Scientist: The binder covers a stretch of β-sheet and its flanking loops on a VOC family protein from the Telluria group.

The target sequence is MRTASGEFYDRIESAFLMMAPVKITIPVSDYEKVERYYKDVLQFELQEDLFFLPNGARDVALKLLIVDAASRETSPPRRHFPIFSFLLHSNFMSYCDKLMSRGAVFESVISHPGGYYALLSDPEGNQFEVECENFDEVNKGVDPFSWPFYKRY

The starting 89-residue minibinder is MIRIRQVIRLDVDEERLLEFAEYFYERLKERLPDAPVSVEVEDGLLVIEFESDDKEDVKRFRRIMRKIFKYLHYEDDDIVSAIEEVEED

Structure prediction before any mutation:
Amino acid sequence: MRTASGEFYDRIESAFLMMAPVKITIPVSDYEKVERYYKDVLQFELQEDLFFLPNGARDVALKLLIVDAASRETSPPRRHFPIFSFLLHSNFMSYCDKLMSRGAVFESVISHPGGYYALLSDPEGNQFEVECENFDEVNKGVDPFSWPFYKRY
Amino acid sequence: MIRIRQVIRLDVDEERLLEFAEYFYERLKERLPDAPVSVEVEDGLLVIEFESDDKEDVKRFRRIMRKIFKYLHYEDDDIVSAIEEVEED
Repeated sequence: MRTASGEFYDRIESAFLMMAPVKITIPVSDYEKVERYYKDVLQFELQEDLFFLPNGARDVALKLLIVDAASRETSPPRRHFPIFSFLLHSNFMSYCDKLMSRGAVFESVISHPGGYYALLSDPEGNQFEVECENFDEVNKGVDPFSWPFYKRY
Repeated sequence: MIRIRQVIRLDVDEERLLEFAEYFYERLKERLPDAPVSVEVEDGLLVIEFESDDKEDVKRFRRIMRKIFKYLHYEDDDIVSAIEEVEED
């Protein structure tokens, strides 16, 4: 026989999950095109109308918000103005190569003694960053010097 | 004891190079107040020296340097022309 406290605890956890994600709103004019990008190119996980990182975390979500294309033309993005960023644990160069093969657009990829970072744009010019602090890459056959946007410092 | 020396070439004049030296130093001391850190201008280059017995401080130093560098790169992607680093145990 379950105690009332056990059932109460289950309901409280469920309530927190329904309240959980911080939502980052991504403005889009062509919803289906951008949705395919986040789903197929970035391989983020879609649950209802929210995208999550494919690492199981559910505390931050991306929400695509339809906006008028004319509204976007009056507020051009800054050269380097990422809306969100995420940190890879490892295999940064292989990850970048995979995204390129799926059609991702890279603005820059930087190697620095303190790690890597990349700046990308979605199909409508919304920018985001990918970073990695670990140099232990096990992939072979990736040559970042062949990328026109790569710079090693 | 781990010692790190970074030598950075910025394509700027000496007056601006001195301003960057102060900027790097202040950013480092804000986040590593107890670690021996120096930032000097030598022969037109920024020379940054850092020492610590703790590998976590070394990771923090490199993270801070990457963050400063990312800011400079976003401002002007040609402003930094070279970085050399030497690490000694």

What are the answers based on?

Colleague: Structures and outcomes alike are computed, not measured, by comparing predicted interfaces. Each candidate makes replacements in the running best binder and is judged against it.

Scientist: What about aspartate in place of Glu22 and leucine in place of Arg66?

Colleague: Glu22, in the first helix, has no steady contact. Arg66, in the second, lies against target His112, Gly114 and Gly115 and forms salt bridges with target Glu131 and Glu133. The pair is predicted to be damaging, with no reliable pose. Perhaps nothing here compensates for the lost charge pairing.

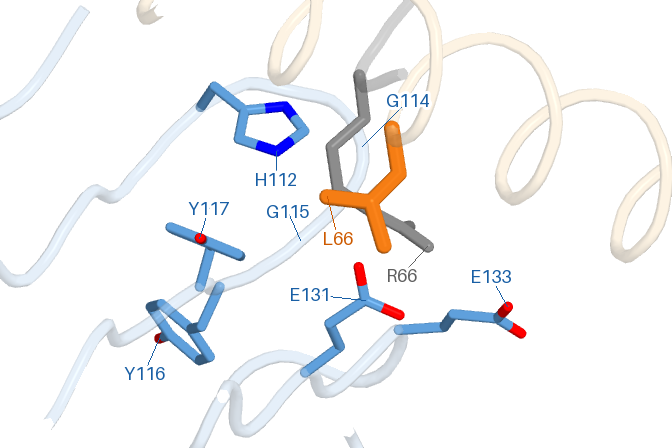
Leucine in place of Arg66 near target His112, Glu131 and Glu133, with the old side chain gray, the new orange and target residues blue. Here and below, any dashes link polar atoms that lie close in one sampled model; the text goes by what most predictions agree on, which may be fewer bonds.

Scientist: And leucine in place of Arg66 with valine in place of Ile68?

Colleague: Ile68, on the same helix, has no steady target contact. This too is predicted to be damaging, and the binder's placement is uncertain. The shared leucine is a suspect, but is never tested alone.

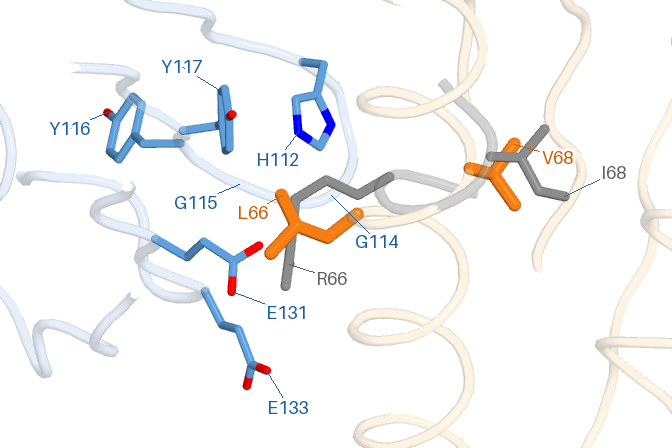
Leucine in place of Arg66 and valine in place of Ile68, with target His112 and Glu131.

Scientist: Lysine in place of Arg66 and glutamate in place of Ile83?

Colleague: Ile83, on the fourth strand, rests against target Pro113 and Tyr153. The candidate is predicted to be severely damaging and has no dependable pose. Lysine keeps the charge at 66, but glutamate may suit that ring-lined patch poorly.

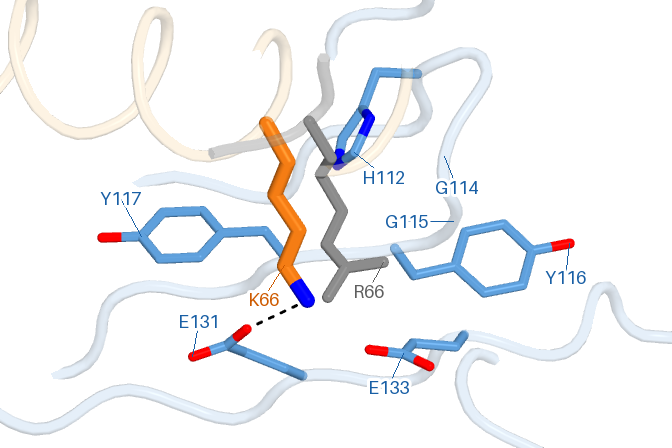
Lysine in place of Arg66, near target Glu131 and Glu133.

Scientist: Tyrosine in place of Arg66 and methionine in place of Phe69?

Colleague: Phe69, a helical turn further on, touches target Ile110, His112 and Tyr153. Together they are predicted to be very damaging, leaving the docking unresolved. Losing both the salt bridges and a rigid ring at 69 may be too much.

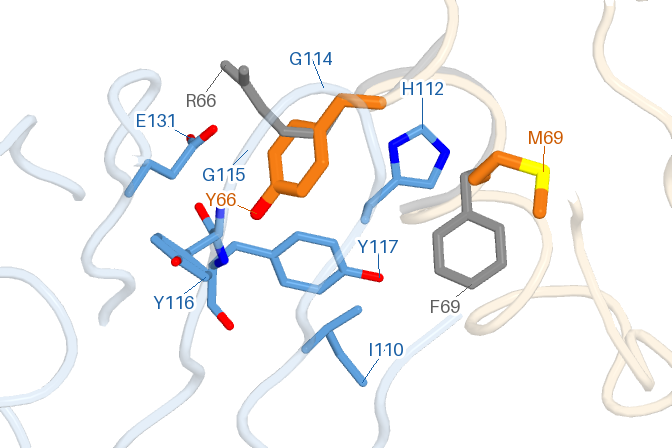
Tyrosine in place of Arg66 and methionine in place of Phe69, overlaid on the earlier pose near target Ile110 and His112.

Scientist: Tyrosine in place of Phe69 and glutamate in place of Asp77?

Colleague: Asp77, in the loop after the helix, pairs with target Arg79. These are predicted to be tolerated, with little change, so the starting design stays. Tyr69 meets target His112 and Pro113, while Glu77 only grazes target Arg78. Binder Asp78 gains a salt bridge to target Lys151, and binder Arg63 and Arg66 each lose one. Keeping the aromatic ring probably helps.

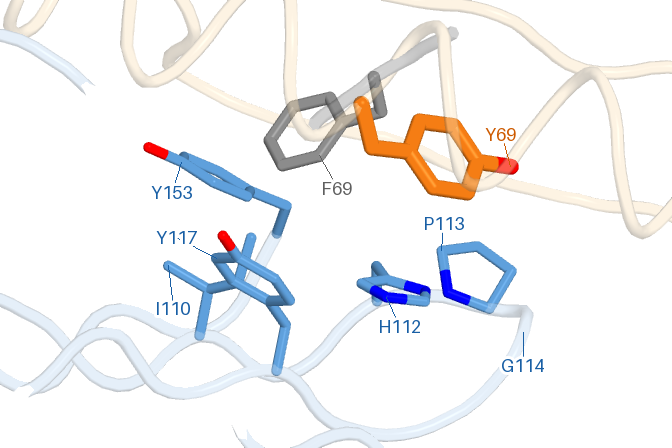
Tyrosine in place of Phe69, near target His112 and Pro113.

Scientist: Valine in place of Gln6, tyrosine in place of Phe69, and asparagine in place of His73?

Colleague: Gln6, on the first strand, brushes target Pro113. His73, on the second helix, touches target Ile110 and hydrogen-bonds to target Tyr153. The trio is predicted to be highly damaging, without a trustworthy pose. Since Tyr69 is tolerated in the previous candidate, suspicion falls on the others, especially the lost histidine ring.

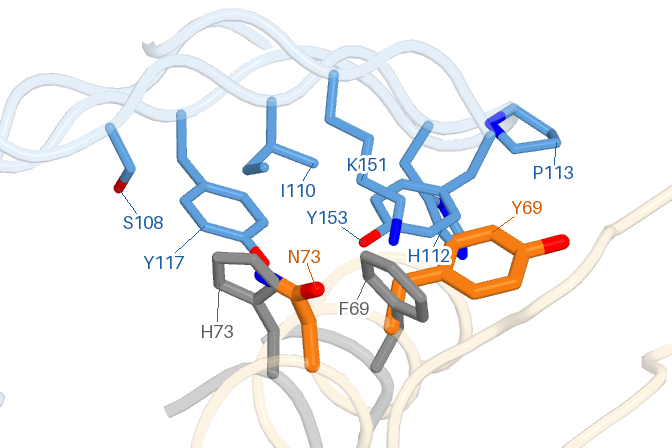
Tyrosine in place of Phe69 and asparagine in place of His73, overlaid on the earlier pose near target Ile110 and Tyr153.

Scientist: Histidine in place of both Lys70 and Tyr74?

Colleague: Both helix residues touch target Tyr117. Lys70 also pairs with target Glu129 and Glu131, while Tyr74 meets target His80 and hydrogen-bonds to Glu129. The change is predicted to be damaging, and no clear pose emerges. Histidine, shorter and mostly neutral, probably serves those glutamates poorly.

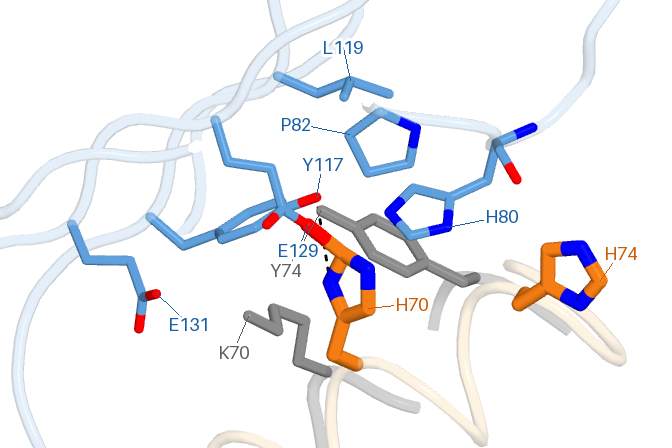
Histidine in place of Lys70 and Tyr74, near target Tyr117, Glu129 and Glu131.

Scientist: Leucine in place of Arg66, glycine in place of Glu75, and leucine in place of Ala82?

Colleague: Arg66 still holds its salt bridges, Glu75 at the helix end skims target Arg79, and Ala82 on the fourth strand has no steady contact. This combination is predicted to be advantageous and becomes the running best. Leu66 covers target His112, Gly114 and Gly115, Gly75's backbone hydrogen-bonds to target Arg79, and Leu82 reaches target Pro113 and Tyr153. Given Leu66's earlier showing, its partners may supply the gain, plausibly through added nonpolar packing.

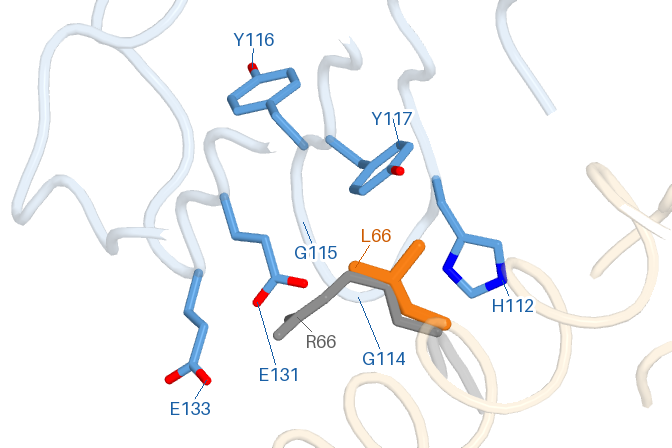
Leucine in place of Arg66, near target His112, Gly114 and Gly115.

Scientist: Threonine in place of Phe69 and glutamine in place of His73?

Colleague: Phe69 now touches target His112 and Tyr153, and His73 target Ile110 and Tyr153. Removing both rings is predicted to be severely damaging, with placement uncertain. Their flat surfaces are probably hard to replace.

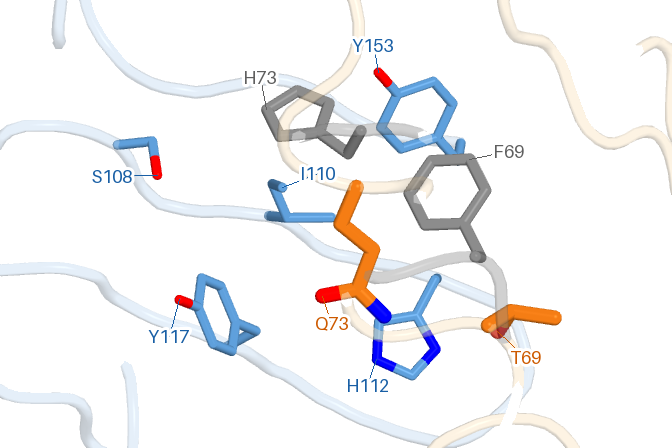
Threonine in place of Phe69 and glutamine in place of His73, near target His112 and Tyr153.

Scientist: Leucine in place of Gln6, proline in place of Arg63, and glutamate in place of Leu82?

Colleague: Gln6 grazes target Pro113, Arg63 on the second helix pairs with target Glu133, and Leu82 covers target Pro113 and Tyr153. These are predicted to be very damaging, giving no settled pose. Proline could distort the helix, and glutamate again brings charge to a nonpolar patch.

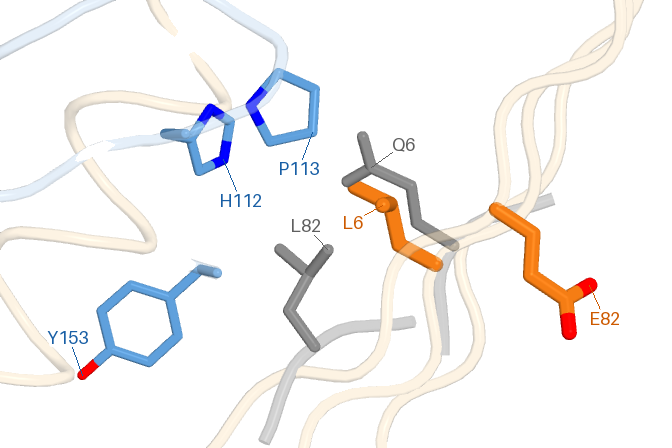
Glutamate in place of Leu82 and leucine in place of Gln6, overlaid on the earlier pose near target Pro113 and Tyr153.

Scientist: Tyrosine in place of Arg63 and leucine in place of Tyr74?

Colleague: Arg63 has its salt bridge, and Tyr74 now spans target His80, Ile110, Tyr117 and Leu119, hydrogen-bonding to target Ser108. The result is predicted to be highly damaging, with no credible docking. Tyrosine lacks arginine's charge, and leucine probably cannot cover so broad a surface.

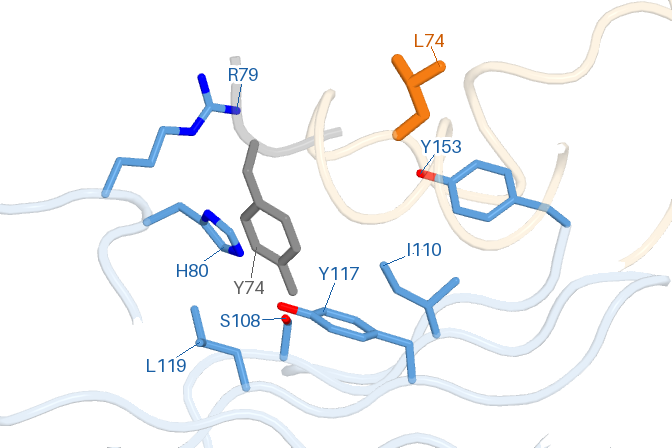
Leucine in place of Tyr74, overlaid on the earlier pose near target His80, Tyr117 and Leu119.

Scientist: Tryptophan in place of Arg62 and arginine in place of Lys70?

Colleague: Arg62, on the second helix, leans on target Pro113, and Lys70 still bridges target Glu129 and Glu131. The pair is predicted to be severely damaging, and the pose is unreliable. Position 70 stays positive, so bulk at either site may be responsible.

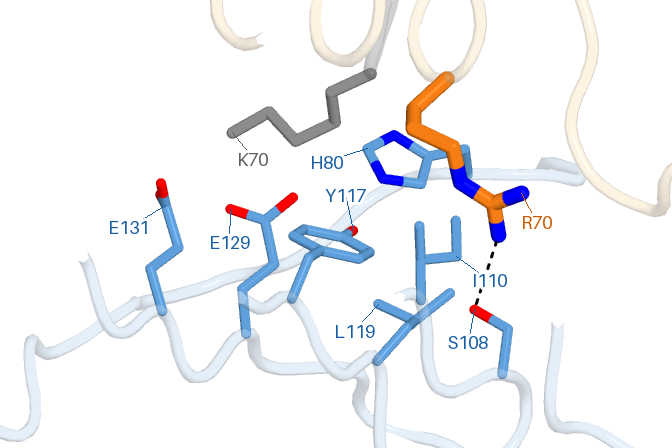
Arginine in place of Lys70, near target Glu129 and Glu131.

Scientist: Tyrosine in place of Arg62 and asparagine in place of Arg63?

Colleague: Those arginines meet target Pro113 and Glu133 respectively. Replacing both is predicted to be very damaging, leaving no clear pose. This acidic edge of the target may need positive charge nearby.

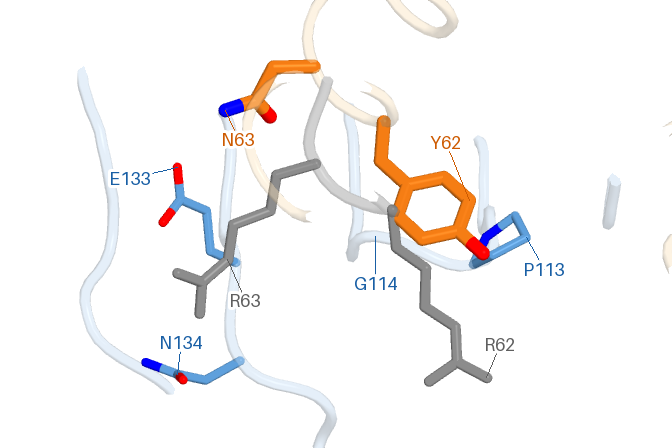
Tyrosine in place of Arg62 and asparagine in place of Arg63, near target Pro113 and Glu133.

Scientist: Glutamine in place of Tyr71 and asparagine in place of Asp78?

Colleague: Tyr71, on the second helix, has no steady contact, while the loop's Asp78 now pairs with target Arg79. The candidate is predicted to be strongly advantageous and takes over as the running best. Neither new residue steadily touches the target, so their contacts don't explain it. The helix may settle differently: binder Leu66 and His73 gain contacts with target Tyr117, while His73 and Tyr74 lose their hydrogen bonds to target Tyr153 and Ser108.

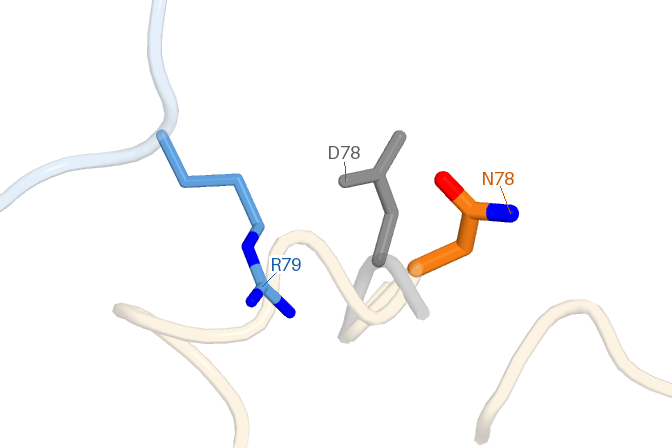
Asparagine in place of Asp78, near target Arg79.

Scientist: Aspartate in place of Met65 and glycine in place of Asp76?

Colleague: Met65, on the second helix, skims target His112, and Asp76 in the loop rests on target Arg79. These are predicted to be advantageous and are carried forward. Asp65 lies against target His112, Gly76 just brushes target Arg78, and binder Tyr74 gains a backbone hydrogen bond with target His80. Glycine's flexibility may permit that approach, though neither replacement is isolated.

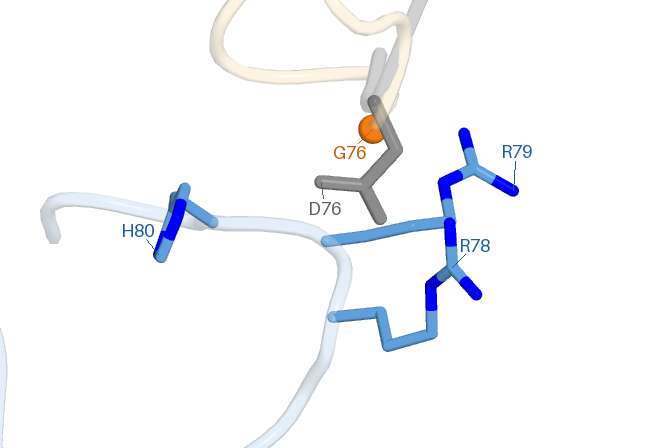
Glycine in place of Asp76, near target Arg78, Arg79 and His80.

Scientist: Which design is best overall?

Colleague: That one, predicted to be far better than the start, with a confidently modelled interface. It carries Asp65, Leu66, Gln71, Gly75, Gly76, Asn78 and Leu82.

Its sequence is MIRIRQVIRLDVDEERLLEFAEYFYERLKERLPDAPVSVEVEDGLLVIEFESDDKEDVKRFRRIDLKIFKQLHYGGDNIVSLIEEVEED

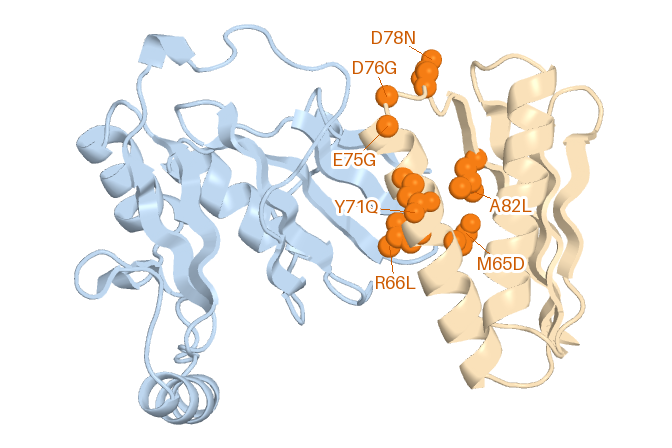
The final complex, with the target pale blue, the binder pale orange and side chains differing from the start as orange spheres.

Scientist: What does this target want from a binder?

Colleague: The predictions favor a helix presenting rings at 69, 73 and 74 around target Tyr117: phenylalanine or perhaps tyrosine, then histidine, then tyrosine. They favor Lys70 for target Glu129 and Glu131, Arg63 for target Glu133, and Arg62 beside target Pro113. Leucine at 82 suits target Pro113 and Tyr153, while leucine at 66 is favored only alongside other replacements. A glycine-containing, less acidic loop after the helix also appears helpful.

With every replacement tested in company, the cautions are inferences: avoid losing those rings or positive charges, adding bulk at 62 or 70, putting proline in the helix, or placing glutamate at 82 or 83.